# Nanobody variants against a MarR family regulator

The target is a DNA-binding MarR family transcriptional regulator from Pseudonocardiaceae.

Target sequence: MEGTSIVDVFDDLVRVQIVLWEAVDRRVRSDLGLPLGRIEALRATVRVPSCRVQDVATALHVTVGAASKLTDRLVAGGLVVREPHPDDRRSSVLVPTPDGRRTHERGEAVVADELRRHLGGDDVAFLTTGLAGLRARLAPS

Starting nanobody, numbered sequentially: QLQLVESGGGLVQAGGSMRLSCAASRNIPNYTMGWHRQAPGKQRELVAKIGLESADYADSVKGRFTISRDNTKNTVYLQMNSLKVEDTAVYYCAATNYITDETYWGQGTQVTVSS

Structure prediction before any mutation:
């Protein structure tokens, strides 16, 4: 018996996520001058076609209000622009600027480099399989 | 809404020690907690911050101040040793959400260091 309960596994998952987030955030702030949350919001605007604030909220698992504030900061920083949706005056499409795309690419490199300091190849292989299955089972239809 | 209440401030002689406490109204595991201070005529500055397992300090307080958290009591502490007159300030507790970067502030507690 390993002495680990399923509740302990859940606790460890939560703790590992927080500790990794803190480490990557420290590195991203040091290298890019931006918090990790803003880099992750920018990533959503690059990855989601015709990205709206609701898509950022979904990607980061935050409220629409919180996502709106994050996108406001991206716009203020010149990384994203809002373009009005032609058929829905109450929403905008979030379009990365050229500077936003460069920042996203640098951000991905920095995040990946820092994660490699904490996760070995065996860790990544194990997590890739386990997390893919879990995400599929937990995904909303 | 998250509320933060500081306590433990007051008057202390230079070279002395003081412990500040910050009680949060609810569980704070998704927040980076910190202490900032504002001396008269100066801007508010970071003193110390603590995540779940790591802490960072301003250079001016390293080796003298220690930040700690007790998540079972939703409380953050700042132990201040070898206090100097220049440590005199209003000290504010802060909680910053990891994802949104939103910061909640306490109302502050005065620390006065006399020579």
């Amino acid at each position: 018996m390993e002495g680990t309960s399923i509740v302990d596994v859940f606790d460890d998952l939560v703790r590992v996520q927080i500790v990794l987030w803190e480490a990557v955030d420290r590195r991203v702030r040091s290298d890019l001058g931006l918090p990790l949350g803003r880099i992750e919001a920018l990533r959503a605007t690059v990855r989601v076609p015709s990205c709206r604030v609701q898509d950022v909220a979904t990607a980061l698992h935050v409220t629409v209000g919180a996502a709106s504030k994050l996108t406001d900061r991206l716009v203020a920083g010149g990384l994203v622009v809002r373009e009005p949706h032609p058929d829905d005056r109450r929403s905008s499409v979030l379009v990365p600027t050229p500077d936003g795309r460069r920042t996203h690419e640098r951000g991905e490199a920095v995040v990946a480099d820092e994660l490699r300091r904490h996760l070995g190849g065996d860790d990544v292989a194990f997590l890739t399989t386990g997390l893919a299955g879990l995400r599929a089972r937990l995904a909303p239809s | 809404q998250l509320q933060l209440v500081e306590s433990g401030g007051g008057l202390v002689q230079a070279g002395g020690s003081m412990r500040l406490s910050c009680a949060a109204s609810r569980n704070i595991p998704n927040y980076t907690m910190g202490w900032h201070r504002q001396a008269p005529g100066k801007q508010r500055e970071l003193v110390a911050k603590i995540g779940l397992e790591s802490a960072d300090y301003a250079d001016s307080v390293k080796g003298r101040f220690t930040i700690s958290r007790d998540n079972t009591k939703n409380t953050v502490y700042l132990q201040m040793n070898s206090l100097k007159v220049e440590d005199t300030a209003v000290y504010y507790c802060a909680a910053t959400n990891y994802i949104t970067d939103e910061t909640y502030w306490g109302q502050g507690t005065q620390v006065t260091v006399s020579s």

All structures and binding effects described here are computed, and none has been measured.

(1) The first design combines E53Q in the binder's CDR2 with Y98E in CDR3. The starting nanobody has no reliable placement on the target, so neither original residue has assignable contacts. For this variant, the interface is predicted to bind worse. Its placement is also uncertain, leaving the decline unexplained, and both swaps are dropped.

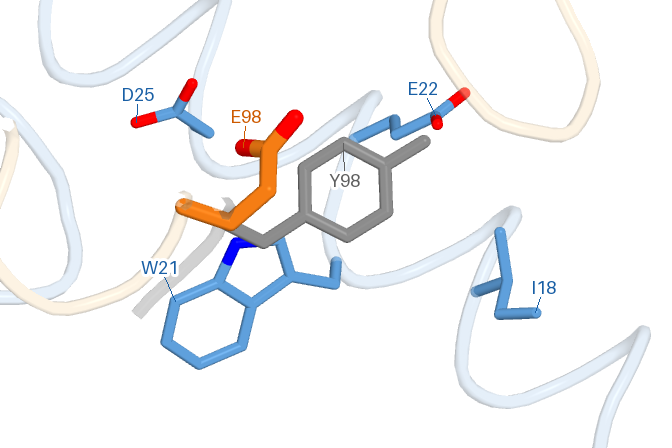
Y98E near target I18, W21, E22 and D25, with the old side chain gray, the new one orange and target residues blue. The close-ups each come from a single predicted structure, whose polar contacts are dashed; the text counts only contacts that most of the models share.

(2) L52Y replaces a CDR2 leucine whose contacts in the starting design are likewise undefined. The predicted change in binding is an increase. The nanobody now takes a definite position, with Y52 lying against target R15, I18 and V19 and forming a backbone hydrogen bond with target E22. The broad ring probably covers this helical surface better than leucine does. This becomes the best design so far.

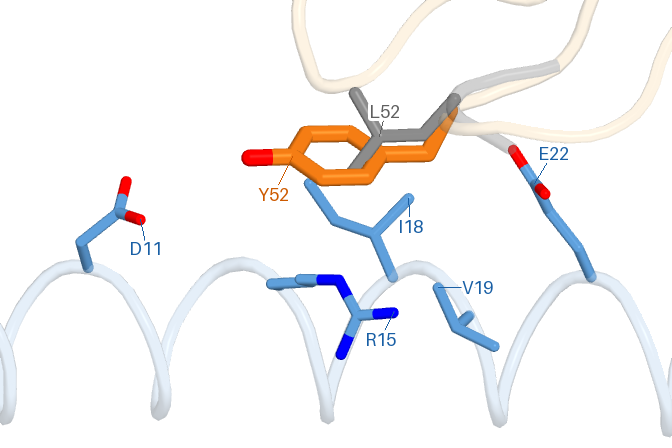
L52Y beside target R15, I18, V19 and E22.

(3) S54N and D101G are made together. Binder S54, in CDR2, only grazes target E22 and R26, whereas D101, in CDR3, forms a salt bridge with target R29 and rests on target P35. Introducing the pair lowers the predicted affinity, and it is not kept. The complex is no longer well defined. Losing the salt bridge and loosening the loop with glycine is a plausible cause, although S54N may contribute.

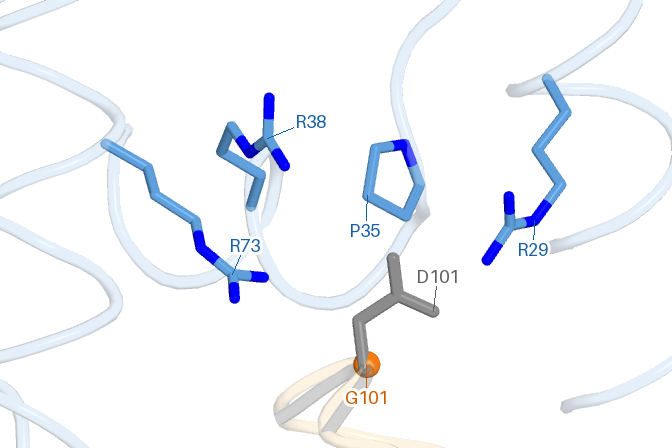
D101G with target R29, P35, R38 and R73.

(4) D56E lengthens an acidic CDR2 residue that has no persistent contact with the target. The swap is expected to make little or no difference to binding. E56 merely brushes target R26, apparently too lightly for the opposite charges to matter. The L52Y variant remains the best design so far.

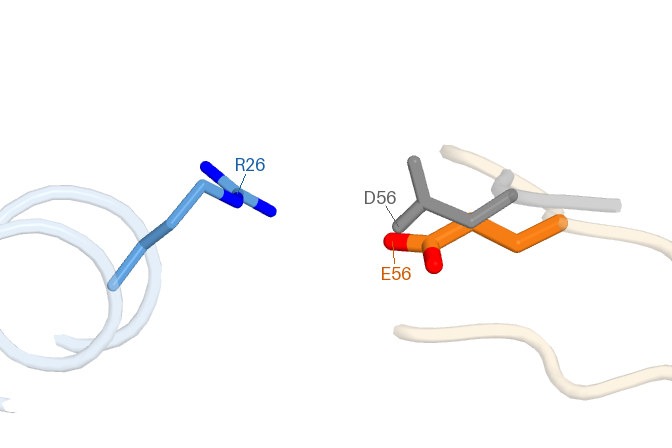
D56E and target R26.

(5) Y98W enlarges a CDR3 aromatic residue that sits against target I18, W21 and E22, with a backbone hydrogen bond to W21 and a further hydrogen bond to E22. The modelled interface binds worse, so Y98 stays. No dependable arrangement emerges for the variant. The bulkier indole may fit this site poorly, and it lacks tyrosine's hydroxyl.

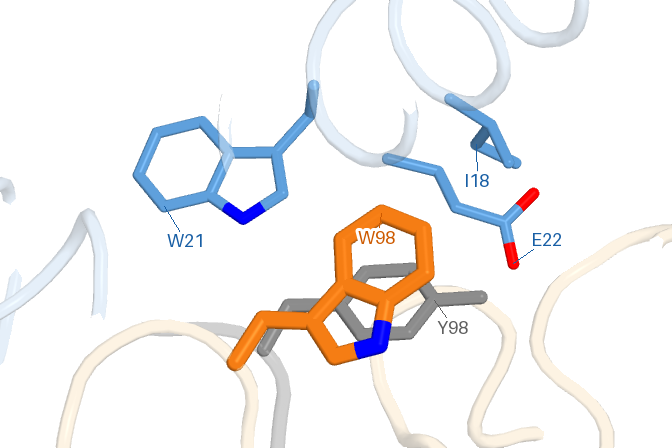
Y98W among target I18, W21 and E22.

(6) S54R puts a long, basic side chain in place of the CDR2 serine that skims target E22 and R26. The computed effect is an increase in binding. R54 lies against target R26 despite their like charges, while binder E53 loses its contact with target V19. Packing between the two arginines may outweigh their repulsion. S54R joins L52Y in the best design so far.

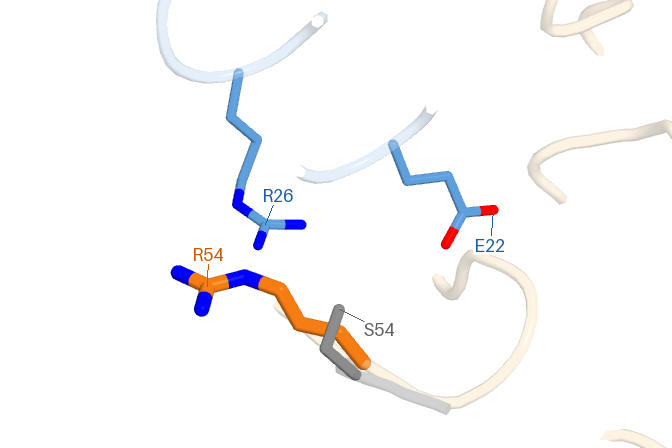
S54R next to target E22 and R26.

(7) I99Y alters the CDR3 isoleucine that nestles against a hydrophobic patch formed by target W21, L60 and V62. Introducing it lowers the expected affinity, and I99 is retained. Y99 still meets W21 and adds a hydrogen bond to target Q17, while binder T100 gains contact with target A66. These additions seem not to repay the lost packing against L60 and V62.

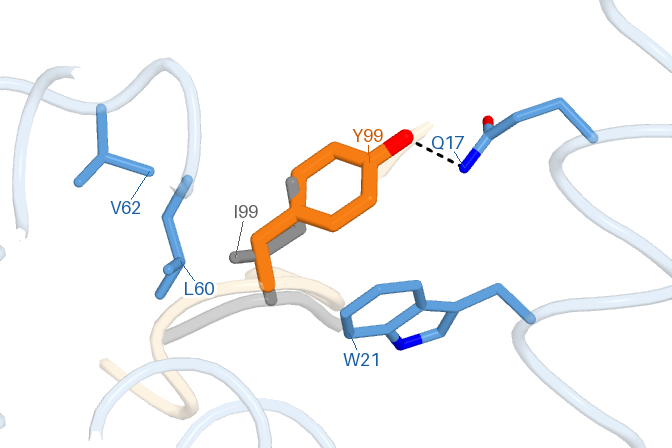
I99Y with target Q17, W21, L60 and V62.

(8) R54K and D101L change the binder arginine that leans on target R26 and the aspartate that engages target R29 and P35. Together they are predicted to impair binding severely, and neither is kept. The nanobody cannot be placed with confidence. As in design 3, removal of the salt bridge is a likely factor, but position 54 again changes at the same time.

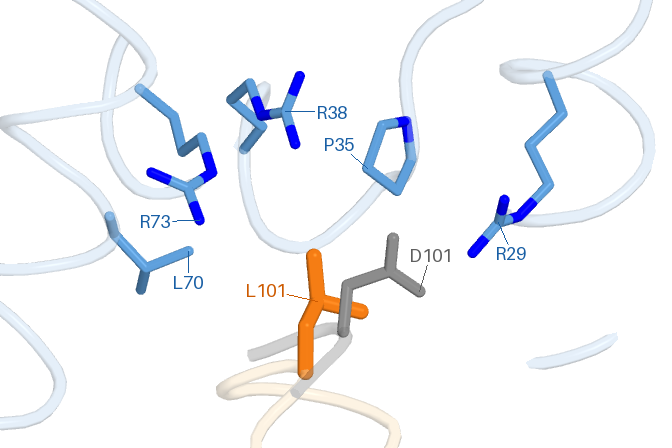
D101L near target R29, P35, R38, L70 and R73.

(9) I99W places tryptophan where the binder's isoleucine touches target W21, L60 and V62. For this variant, the interface is predicted to bind worse, and the swap is discarded. Of the three partners, W99 keeps only W21. Hydrophobicity alone appears insufficient here, since a large, flat ring does not reproduce the fit of a compact, branched chain.

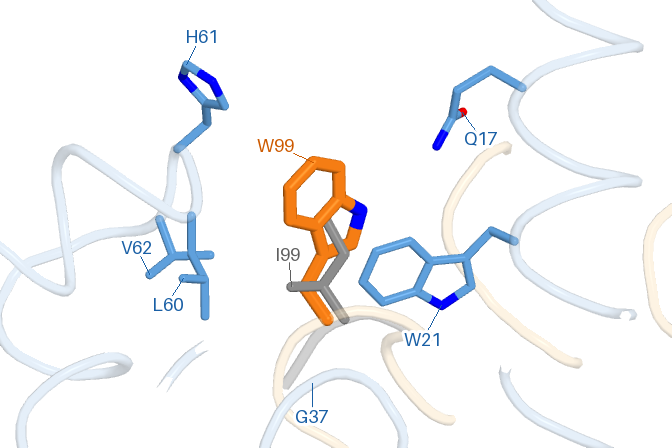
I99W alongside target Q17, W21, L60 and V62.

(10) N30L in CDR1 is paired with Y52T in CDR2. Binder N30 makes only glancing contact with target I18, while Y52 covers target R15, I18 and V19. The modelled change in binding is a decrease, so both are set aside. L30 finds no lasting partner. T52 retains R15, V19 and the backbone hydrogen bond with target E22, and adds another hydrogen bond to E22. Neither new residue holds I18, and uncovering that hydrophobic side chain may cost more than the added bond returns.

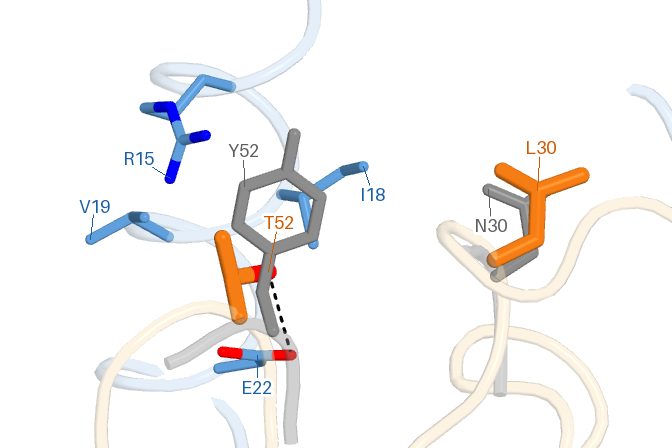
Y52T and N30L with target R15, I18, V19 and E22.

(11) G51A and Y52V in CDR2 accompany Y98F in CDR3. Binder G51 just reaches target E22, Y52 spans target R15, I18 and V19, and Y98 rests on target I18 and W21. The combination is expected to impair binding greatly and is not carried forward. With no reliable bound structure, the cause is unclear. Loss of the ring at position 52 would agree with design 10, but the three effects cannot be separated.

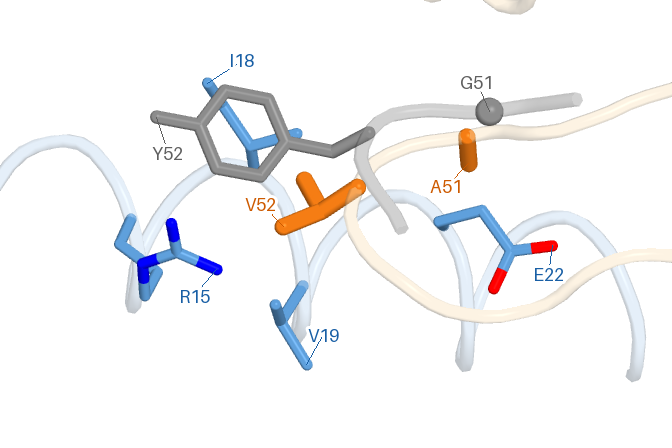
Y52V and G51A beside target R15, I18, V19 and E22.

(12) This design combines R54H in CDR2 with Y98N and T100E in CDR3. Beforehand, binder R54 contacts target R26, Y98 lies on target I18 and W21, and T100 has a backbone hydrogen bond with target R73. Introducing the three swaps raises the predicted affinity, giving a new best design so far. H54 stays against R26 without the close pairing of like charges. N98 gives up the ring's packing, keeps a backbone hydrogen bond with W21 and hydrogen bonds to target E22. E100 preserves the R73 bond and touches target A66, and binder P29 now meets I18. Any of these changes could contribute.

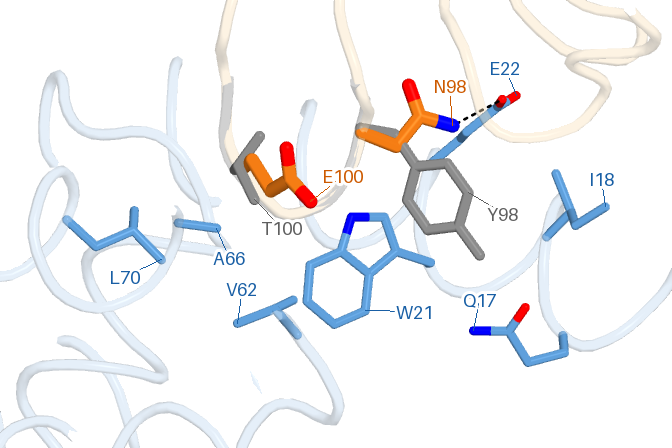
Y98N and T100E near target I18, W21, E22 and A66.

(13) H54R and E100T reverse two of those swaps, removing the histidine on target R26 and the glutamate at target A66 and R73. The resulting interface is computed to bind better. R54 again packs beside R26, T100 only skims target A66, L70 and R73, and binder E102 loses a salt bridge with R73, so the contacts do not explain the gain. However, this new best design so far differs from design 6 only by Y98N, which isolates that swap as favorable, perhaps because a small amide suits the site beside target E22.

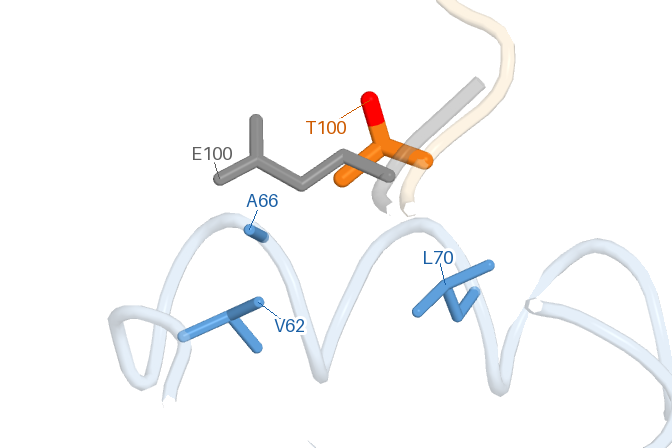
E100T with target V62, A66 and L70.

(14) I99W is now made next to N98, with the binder's isoleucine still contacting target W21, L60 and V62. The predicted effect on binding is a decrease, and I99 stays. Tryptophan once more reaches only W21, suggesting that its poor fit in design 9 is not due to the neighboring tyrosine.

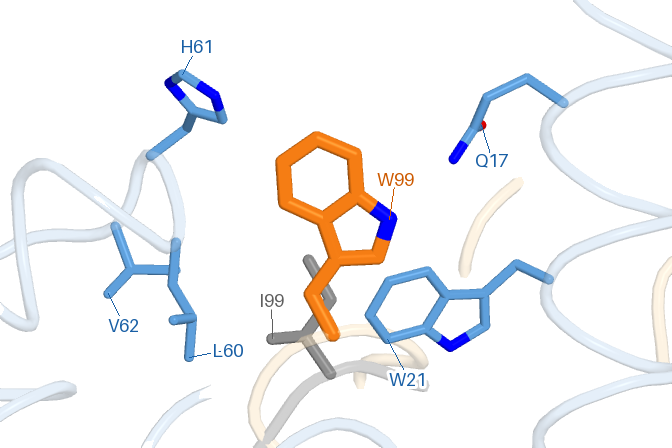
I99W among target Q17, W21, L60, H61 and V62.

(15) I99R substitutes a flexible, charged side chain for the same isoleucine on target W21, L60 and V62. Introducing it lowers the modelled affinity, and it is dropped. R99 maintains contact with W21 and V62 but loses L60. Its charge, which finds no salt-bridge partner, is probably unwelcome on this nonpolar patch.

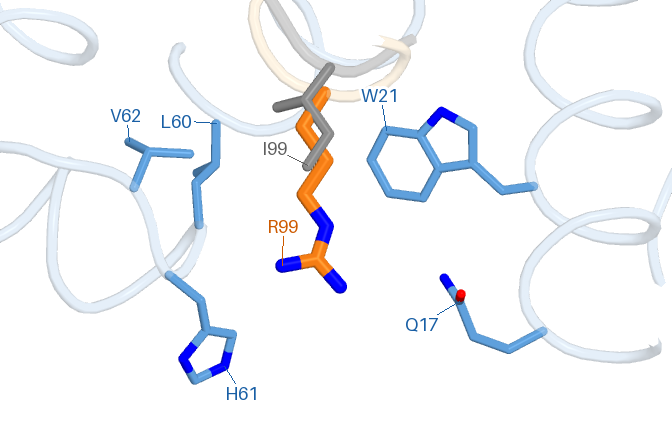
I99R near target W21, L60 and V62.

(16) N98K replaces the CDR3 asparagine that has a backbone hydrogen bond with target W21 and a hydrogen bond with target E22. The swap is predicted to impair binding sharply, so N98 is retained. K98 keeps the backbone bond and both packs against E22 and forms a salt bridge with it, but binder Y52 loses target V19. The longer chain may disturb the seating of CDR2, although the contacts hardly account for so large a decline.

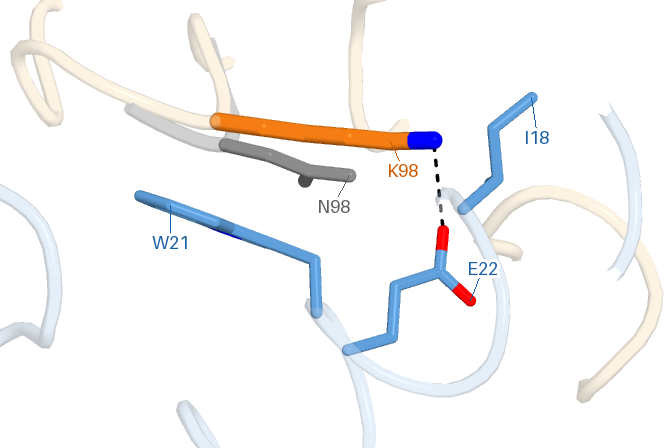
N98K beside target I18, W21 and E22.

Design 13 is the best overall. It carries L52Y, S54R and Y98N, has a confidently modelled interface, and is predicted to bind far better than the starting nanobody.

Final sequence: QLQLVESGGGLVQAGGSMRLSCAASRNIPNYTMGWHRQAPGKQRELVAKIGYERADYADSVKGRFTISRDNTKNTVYLQMNSLKVEDTAVYYCAATNNITDETYWGQGTQVTVSS

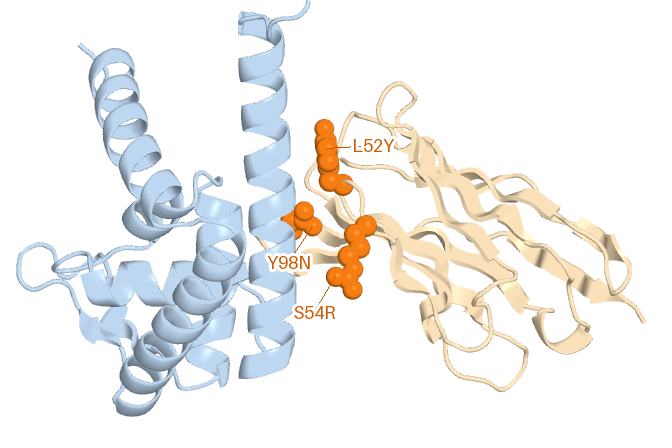
The whole final complex, with the target pale blue, the binder pale orange and the side chains that differ from the start as orange spheres.

Against this target, the predictions favor a binder that covers the helical surface from target R15 to R26 and reaches the hydrophobic patch at target W21, L60 and V62. In CDR2, they favor tyrosine at position 52, spread over target R15, I18 and V19, and a side chain at 54 long enough to pack against target R26, with arginine serving despite its charge. In CDR3, they favor a small, neutral hydrogen-bonding asparagine at 98, facing target E22, and a compact, branched isoleucine at 99 on the hydrophobic patch.

Around this core, binder P29 touches target I18, and binder E53, D101 and E102 form salt bridges with target R15, R29 and K69, respectively. These acidic residues appear worth keeping, although none is varied alone. The predictions disfavor tryptophan or lysine at 98 and tyrosine, tryptophan or arginine at 99, as well as the combinations that shrink Y52 or remove D101. They also weigh against gaining a hydrogen bond or salt bridge at the expense of the hydrophobic packing made by binder positions 52 and 99.